# Mutating an antibody Fv against ribosomal protein bS18

The target is small ribosomal subunit protein bS18 from Actinomycetota.

Target sequence: MAKKQQPRRRTGPSTAPGRRKSCHFCRDKVSEIDYKNIAQLRRYISEKGKIRSRRITGACRRHQIQVAAAVKRAREMALLPYVG

Starting Fv, numbered sequentially along each chain: VH: QVQLTESGPGLVAPSQSLSITCTVSGFLLRLSNIHWVRQPPGKGLEWLVVILRDGDKEYNSALKSRLSISKDNSKSQVFLKMNSLQTDDTAMYYCARGLLMDYWGQGTTLTVSS VL: DIELTQSPATLSVTPGDSVSLSCRASQSISDMFHWYQQKSHESPRLLIKYASTLESGIPSRFSGSGSGTDFTLSINSVETEDFGMYFCQQNYRVKVTFGGGTKLEIK

In silico complex, binder last:
Amino acid sequence: MAKKQQPRRRTGPSTAPGRRKSCHFCRDKVSEIDYKNIAQLRRYISEKGKIRSRRITGACRRHQIQVAAAVKRAREMALLPYVG
Amino acid sequence: QVQLTESGPGLVAPSQSLSITCTVSGFLLRLSNIHWVRQPPGKGLEWLVVILRDGDKEYNSALKSRLSISKDNSKSQVFLKMNSLQTDDTAMYYCARGLLMDYWGQGTTLTVSS
Amino acid sequence: DIELTQSPATLSVTPGDSVSLSCRASQSISDMFHWYQQKSHESPRLLIKYASTLESGIPSRFSGSGSGTDFTLSINSVETEDFGMYFCQQNYRVKVTFGGGTKLEIK
């Protein structure tokens, strides 16, 4: 994949360069979020079971979407509770 | 009422394989995660394996090469196989339901003896 | 794998005493930590979930505390039916381990 020679400025919320660099999933080079990592997923849900917003999680848009998918899968697998 | 019942051979010679069955009732196996846990006489609990509702699995790393697990949702049964048995595999074998193992069977004893 | 180390191995007490059992994890597991009781000739029973939440039907003399690596089960005023084995358990990433157990016995 060709590298850009300078930082890109995007108006989109999830692809801003600074937000990617501050996302701990990006810092740890996480490519996919595992639904079996239930302790990690629990940190991204509130006491009422809603997925915390990106402002709170600090995750980039890509990883936030993956967190949401992993939480949904973990609930379907009875590894996390639904809202309760 | 939720019930889990283990059944197995009782006595097996060394080097042979264990096959034990967990039969469940009072809930749908298809929607459930089932664990196997063993306990040697007078000793602690050792987790073996879980089969998740979609068939995905996680194993005790030390025993993975000797374990296999499967299930038949239509029969409400989970099957555990353990190969290459030795005398230190003698234990009570339990199945348990759910992430928190809030329901346990009564266990079935396996003795590995020559 | 995440190891759980329970201490002491045995506690000898008189009914009415208050006791604490310890369990230490080899790495942080947040609150993905649970306590089980096993009486003689019985299957284990879930006692405390998520470090500090009492399971339904468990007497209030039991309590749990801790997070991260250090966890404690407390029994306020031990009763005769409390004697038996106590196991800690972690399920941090679905894979489960149990501690080696603490035997609570009558002095």
């Amino acid at each position: 994949m060709a590298k850009k020679q300078q930082p890109r400025r995007r108006t989109g919320p999830s692809t801003a360069p600074g937000r990617r660099k501050s996302c701990h999933f990006c810092r740890d080079k996480v490519s996919e979020i595992d639904y079996k990592n239930i302790a990690q997923l629990r940190r991204y849900i509130s006491e009422k079971g809603k997925i915390r917003s990106r402002r709170i999680t600090g995750a980039c848009r890509r990883h936030q979407i993956q967190v949401a998918a992993a939480v949904k899968r973990a609930r379907e697998m009875a590894l996390l509770p639904y809202v309760g | 009422q939720v019930q889990l019942t283990e059944s197995g051979p009782g006595l097996v010679a060394p080097s042979q394989s264990l096959s034990i069955t967990c039969t469940v009732s009072g809930f749908l196996l298809r929607l459930s995660n089932i664990h196997w846990v063993r306990q040697p006489p007078g000793k602690g609990l050792e987790w073996l394996v879980v089969i998740l509702r979609d068939g995905d699995k996680e194993y005790n790393s030390a025993l993975k090469s000797r374990l296999s697990i499967s299930k038949d949702n239509s029969k409400s049964q989970v099957f555990l196989k353990m190969n290459s048995l030795q005398t230190d595999d003698t234990a009570m074998y339990y199945c348990a339901r759910g992430l928190l193992m809030d329901y346990w069977g009564q266990g079935t004893t396996l003795t590995v003896s020559s | 794998d995440i190891e759980l180390t329970q201490s002491p191995a045995t506690l000898s007490v008189t009914p009415g005493d208050s006791v604490s059992l310890s369990c230490r994890a080899s790495q942080s597991i947040s609150d993905m930590f649970h306590w089980y009781q096993q009486k003689s000739h019985e299957s284990p029973r879930l006692l405390i979930k998520y470090a500090s939440t009492l399971e339904s039907g468990i007497p209030s003399r039991f309590s749990g505390s801790g997070s991260g690596t250090d966890f404690t089960l407390s029994i306020n005023s031990v009763e005769t039916e409390d004697f038996g084995m106590y196991f800690c358990q972690q399920n941090y990433r679905v894979k489960v381990t149990f501690g080696g157990g603490t035997k609570l016995e009558i002095k």

All structures here are predictions, and every effect on binding is computed from them rather than measured.

## Round 1: VL p.Val94Ser

With VL p.Val94Ser, the design ranks lower than the starting Fv. The mutation trades a branched, hydrophobic side chain in CDR-L3 for a small polar one. Neither version docks in a reliable orientation, so contacts cannot explain the difference. The starting Fv remains the current lead.

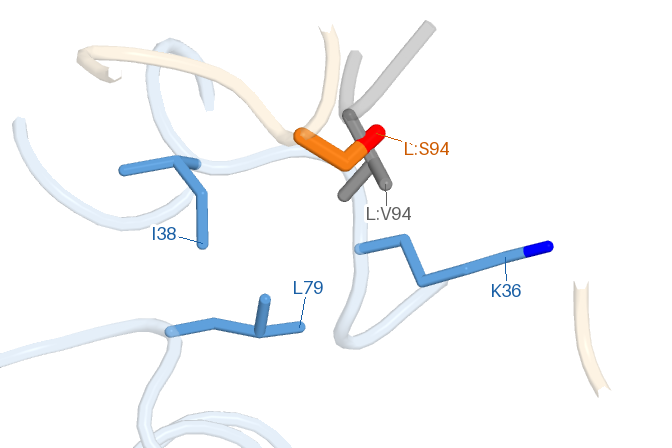
VL p.Val94Ser with target Lys36, Ile38 and Leu79, showing the old side chain in gray, the new one in orange and target residues in blue. In every panel, a dashed line is a polar contact in that particular model; the text counts only contacts that most of the models share.

## Round 2: VH p.Arg53Pro

VH p.Arg53Pro is predicted to strengthen binding greatly. With arginine at this CDR-H2 position, the Fv has no convincing placement on the target. With proline it finds one, and the ring rests against Met77 on a target helix. Proline removes a long, positively charged side chain and restricts the backbone, which may hold the loop in a shape that suits this nonpolar surface. The variant becomes the current lead.

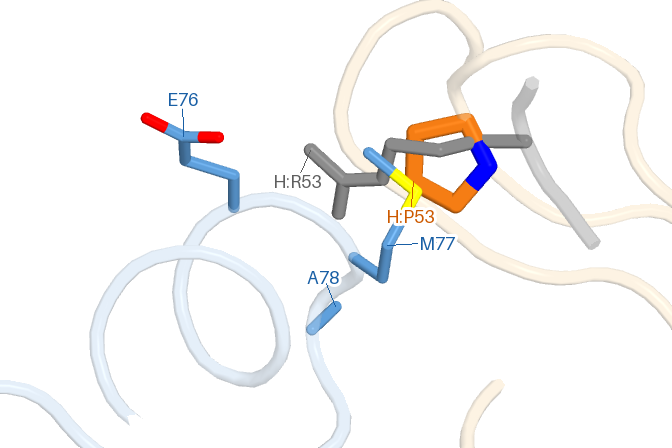
VH p.Arg53Pro with target Glu76, Met77 and Ala78.

## Round 3: VH p.Asn33Tyr

The modelled interface deteriorates sharply with VH p.Asn33Tyr. In CDR-H1, asparagine hydrogen-bonds to the backbone of target Met77 and Ala78, while tyrosine keeps only the bond to Met77. VH Leu52 gains contact with that methionine, but VL Met32 loses target Ala39 and VL Tyr50 loses target Arg42. The larger ring probably disturbs how the whole Fv sits, so Asn33 stays.

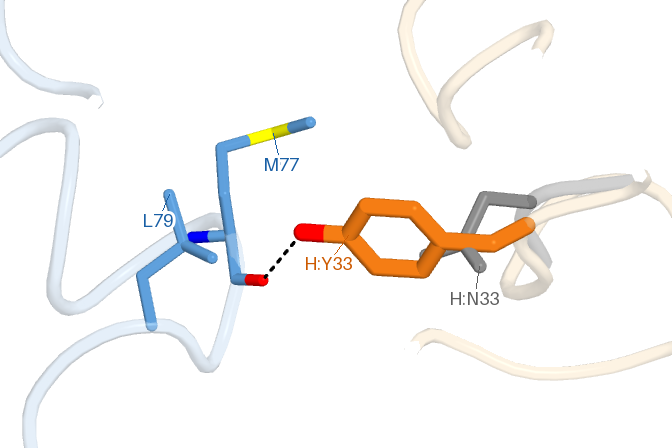
VH p.Asn33Tyr with target Met77 and Leu79, the old binder overlaid on the new pose.

## Round 4: VL p.Val94Tyr

The Fv carrying VL p.Val94Tyr is expected to be a much weaker binder. In the current lead, valine nestles against Lys36 and Leu79, both in target loops. With tyrosine, the complex no longer has a dependable arrangement. A broad, rigid ring with a polar tip seems a poor match for this site, and the mutation is dropped.

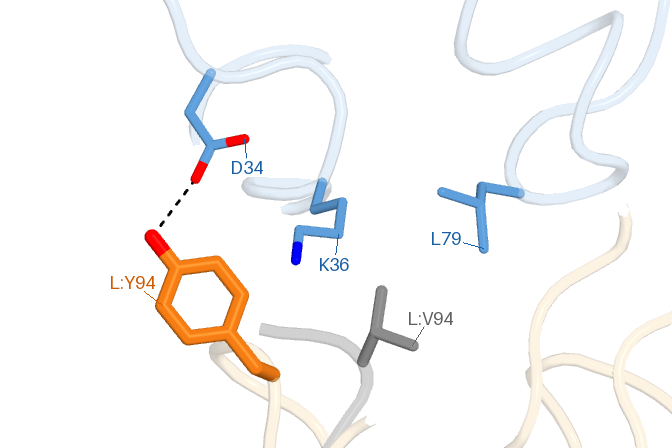
VL p.Val94Tyr with target Asp34, Lys36 and Leu79.

## Round 5: VH p.Pro53Phe

VH p.Pro53Phe ranks far lower than the current lead. Proline's contact with target Met77 gives way to an uncertain docking of the Fv. Aromatic rings often pair well with methionine, but phenylalanine also adds bulk and frees the backbone, either of which could unsettle CDR-H2. Proline is retained.

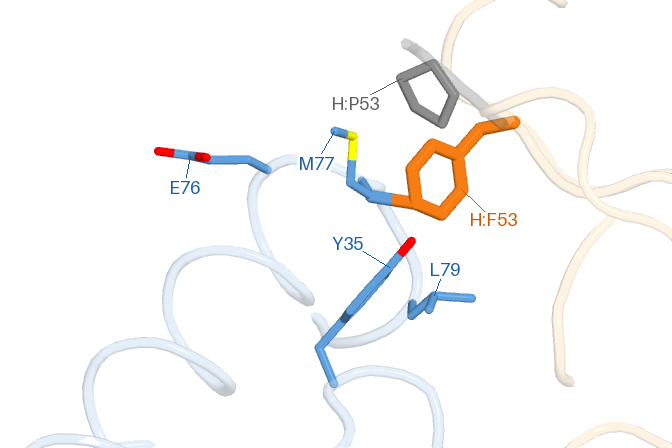
VH p.Pro53Phe with target Tyr35, Glu76, Met77 and Leu79.

## Round 6: VL p.Met32Leu

VL p.Met32Leu leaves the modelled interaction essentially unchanged. Both side chains reach from CDR-L1 to lie against Ile38 and Ala39 on a target helix. They are similar in size and hydrophobicity, and this nonpolar patch appears to accept either. With nothing gained, the current lead keeps Met32.

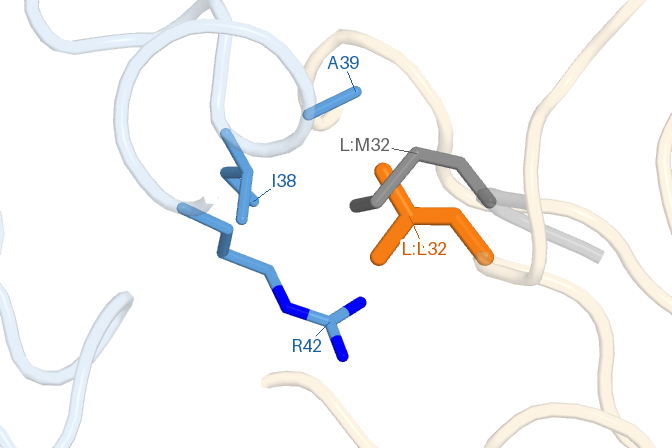
VL p.Met32Leu with target Ile38, Ala39 and Arg42.

## Round 7: VH p.Asn33Arg

Predicted binding weakens greatly with VH p.Asn33Arg. Asparagine's hydrogen bonds to the backbone of target Met77 and Ala78 are replaced by a complex with no well-defined orientation. Arginine can donate hydrogen bonds too, but it is much longer and carries a charge. Together with the tyrosine result, this suggests that the position needs a compact side chain. Asn33 stays.

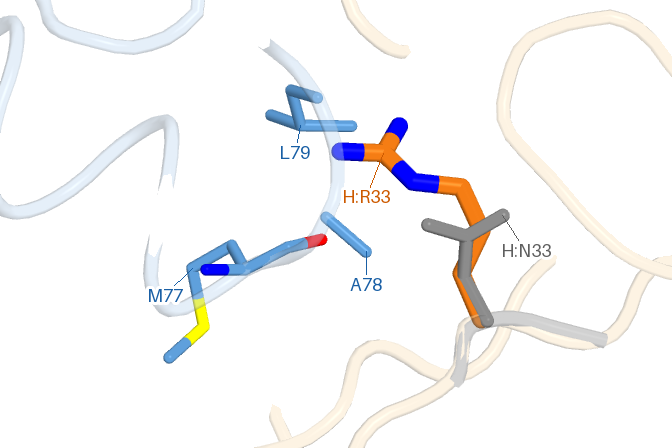
VH p.Asn33Arg with target Met77, Ala78 and Leu79, the variant overlaid on the earlier design's pose.

## Round 8: VH p.Asp54Asn

After VH p.Asp54Asn, the design ranks about level with the current lead. The neutral amide preserves this CDR-H2 residue's contact with target Met77 but gives up aspartate's salt bridge to target Arg73. Nearby, VH Asp56 loses its hydrogen bond to target Tyr35 and its salt bridge to target Lys36, and VH Glu58 no longer leans on that lysine.

These losses do not explain the level result. Perhaps the polar contacts contribute little, as often happens where water competes for them. The mutation is not kept.

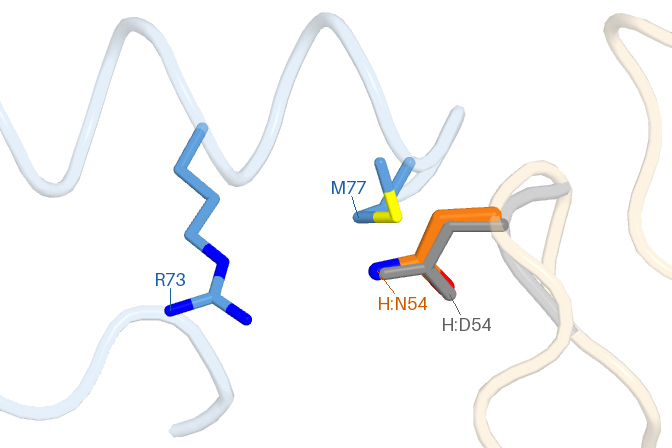
VH p.Asp54Asn with target Arg73 and Met77.

## Round 9: VL p.Tyr92Ala

The modelled interaction gets stronger with VL p.Tyr92Ala. Tyrosine in CDR-L3 presses against target Ala39, whereas the alanine residue hydrogen-bonds through its own backbone to that of target Ile38 and Ala39. Removing the ring plausibly lets the loop come close enough for the main chains to meet. A smaller side chain can thus help by making room. This variant, which also carries VH Pro53, becomes the current lead.

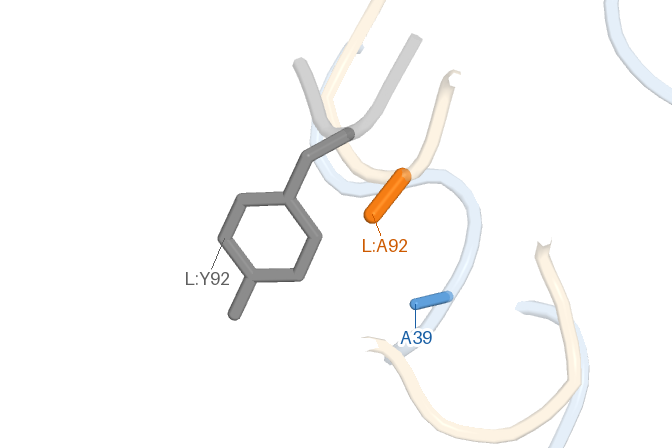
VL p.Tyr92Ala with target Ala39.

## Round 10: VH p.Pro53Met

VH p.Pro53Met is predicted to weaken binding substantially. Methionine maintains proline's contact with target Met77 and extends to Ala78, while VH Leu52 also reaches Met77. The added contacts do not account for the decline. A likely cost is the loss of proline's backbone constraint, which a flexible side chain cannot replace. The current lead stands.

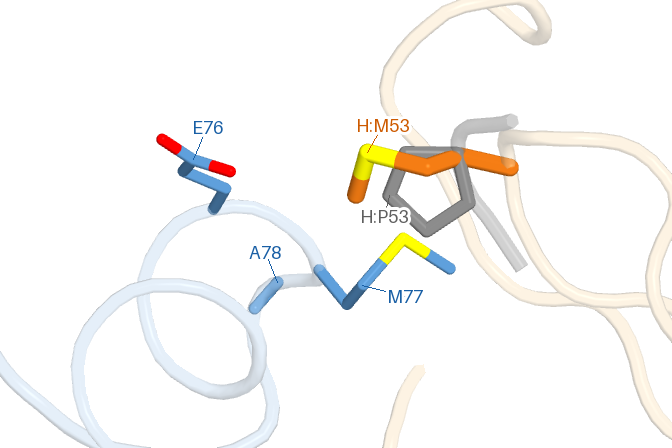
VH p.Pro53Met with target Glu76, Met77 and Ala78.

## Round 11: VH p.Pro53Ser

With VH p.Pro53Ser, the modelled interface deteriorates markedly. Where proline sits against target Met77, serine only grazes Glu76 and Met77, although VH Leu52 again picks up contact with the methionine. Because serine is small, excess bulk cannot be the whole problem at this position. It offers neither proline's nonpolar surface nor its rigidity, and it is discarded.

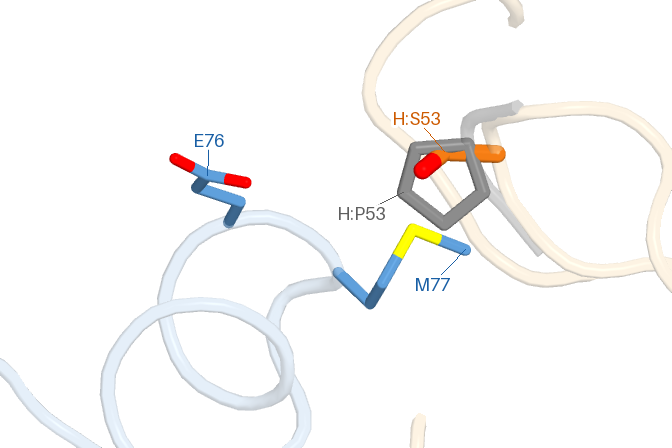
VH p.Pro53Ser with target Glu76 and Met77.

## Round 12: VH p.Leu99Phe

VH p.Leu99Phe makes little difference to predicted binding. Leucine and phenylalanine at this CDR-H3 position both contact target Ile38 and Leu79, but with phenylalanine, VL Val94 loses touch with Ile38. The hydrophobic patch seems to have room for a ring, though any benefit may be offset by the neighbor's lost contact. Leu99 remains.

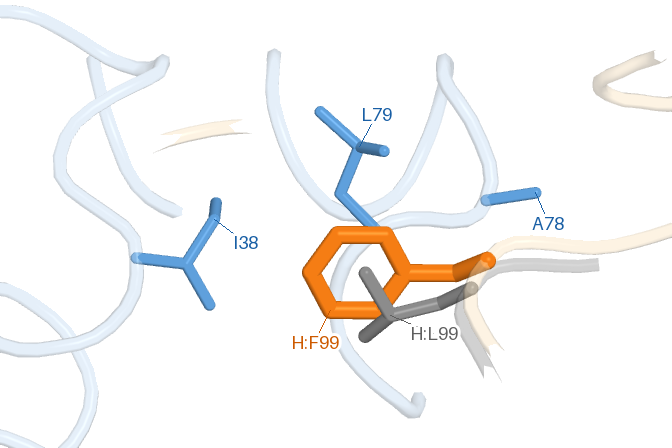
VH p.Leu99Phe with target Ile38, Ala78 and Leu79.

## Round 13: VH p.Pro53Leu

The VH p.Pro53Leu variant is expected to be a far weaker binder. Leucine still meets target Met77, but the Fv shifts on the target. Aromatic, flexible, small polar and branched replacements have all fared much worse than proline. Its compact ring and effect on loop shape probably matter more than hydrophobicity alone, and Pro53 stays.

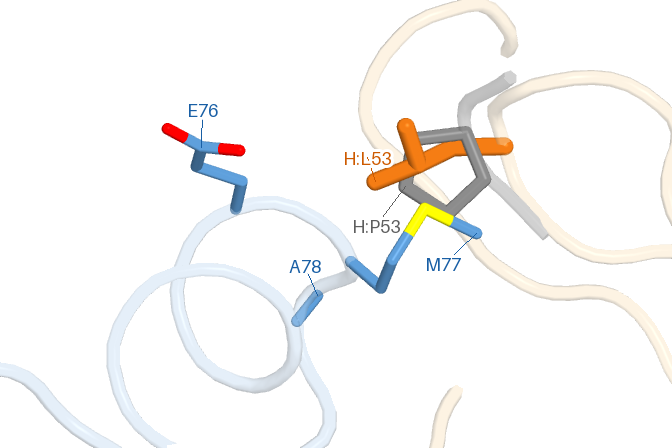
VH p.Pro53Leu with target Glu76, Met77 and Ala78.

## Round 14: VL p.Asp31Val

The ranking hardly moves with VL p.Asp31Val. Aspartate in CDR-L1 forms a salt bridge with target Arg42, while valine makes no consistent contact with the target. Elsewhere, VH Lys57 gains a backbone hydrogen bond to target Lys36. The salt bridge may be worth little, or the new bond may compensate for it. The current lead is unchanged.

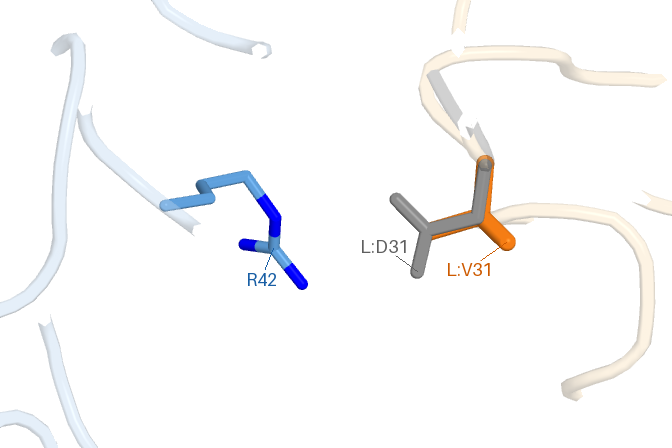
VL p.Asp31Val with target Arg42.

## Round 15: VL p.Asp31Glu

VL p.Asp31Glu is predicted to bind about as well as the current lead. Glutamate preserves the negative charge and the salt bridge to target Arg42, whose flexible side chain can presumably accommodate the extra length. Since valine is also tolerated, this position appears to have little influence. Asp31 is kept.

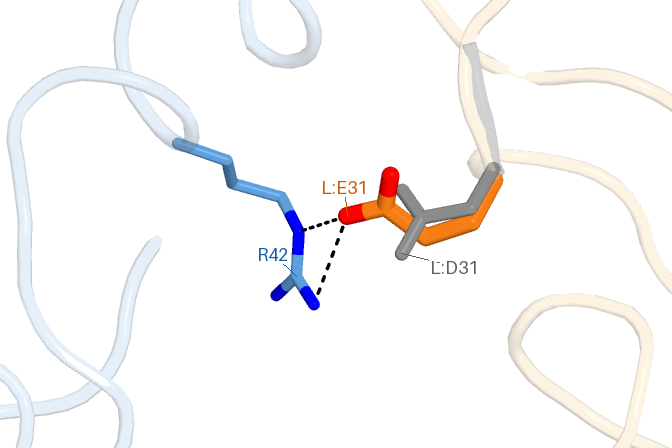
VL p.Asp31Glu with target Arg42.

## Round 16: VL p.Val94Leu

The modelled interface improves with VL p.Val94Leu. Like valine in the current lead, leucine lies against target Lys36, Ile38 and Leu79, and its backbone now also hydrogen-bonds to that of Lys36. In addition, VH Leu52 gains contact with target Met77, and VH Lys57 forms a backbone hydrogen bond to target Lys36.

Both VH contacts have appeared in variants that do not rank higher, so the local fit is the likelier explanation. Leucine's extra reach may fill the site while letting the main chains pair, without tyrosine's bulk or serine's polarity. The variant becomes the current lead.

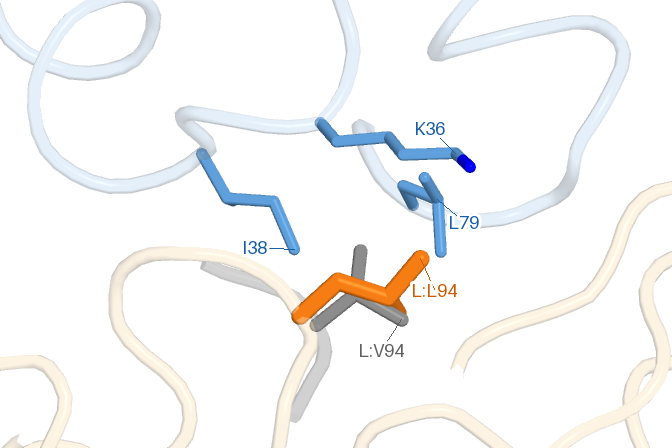
VL p.Val94Leu with target Lys36, Ile38 and Leu79.

## The resulting design

The best design overall carries VH p.Arg53Pro + VL p.Tyr92Ala + VL p.Val94Leu. It ranks far higher than the starting Fv and has a confidently predicted interface.

Its sequence: VH: QVQLTESGPGLVAPSQSLSITCTVSGFLLRLSNIHWVRQPPGKGLEWLVVILPDGDKEYNSALKSRLSISKDNSKSQVFLKMNSLQTDDTAMYYCARGLLMDYWGQGTTLTVSS VL: DIELTQSPATLSVTPGDSVSLSCRASQSISDMFHWYQQKSHESPRLLIKYASTLESGIPSRFSGSGSGTDFTLSINSVETEDFGMYFCQQNARLKVTFGGGTKLEIK

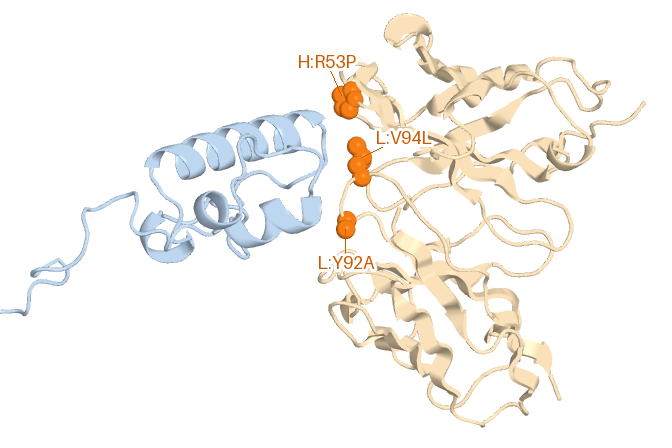
The whole final complex, with the target in pale blue, the binder in pale orange and side chains that differ from the start as orange spheres.

## What bS18 wants from a binder

The predictions favor a binder that covers target Met77 and the hydrophobic patch at Ile38 and Leu79 while pairing with nearby backbone. At Met77, they prefer a compact, rigid proline at VH 53, supported by VH Leu52, and a short hydrogen-bonding asparagine at VH 33.

Along target Lys36 to Ala39, they favor a close approach by CDR-L3. A small alanine at VL 92 permits backbone pairing, and a medium aliphatic side chain at VL 94, best of all leucine, adds nonpolar contact. The neighboring hydrophobic positions are more forgiving: VH 99 accepts leucine or phenylalanine, and VL 32 methionine or leucine.

Acidic residues complement the target's positive charges, with VH Asp54 meeting Arg73, VH Asp56 and Glu58 meeting Lys36, and VL Asp31 meeting Arg42. Yet removing the charge at VH 54 or VL 31 has little predicted cost, so fit appears to matter more than those salt bridges.

The predictions argue against replacing VH Pro53, putting large side chains at VH 33, or placing tyrosine at VL 92 or VL 94. Serine at VL 94 is also disfavored, though that evidence comes from a design without a reliable docking.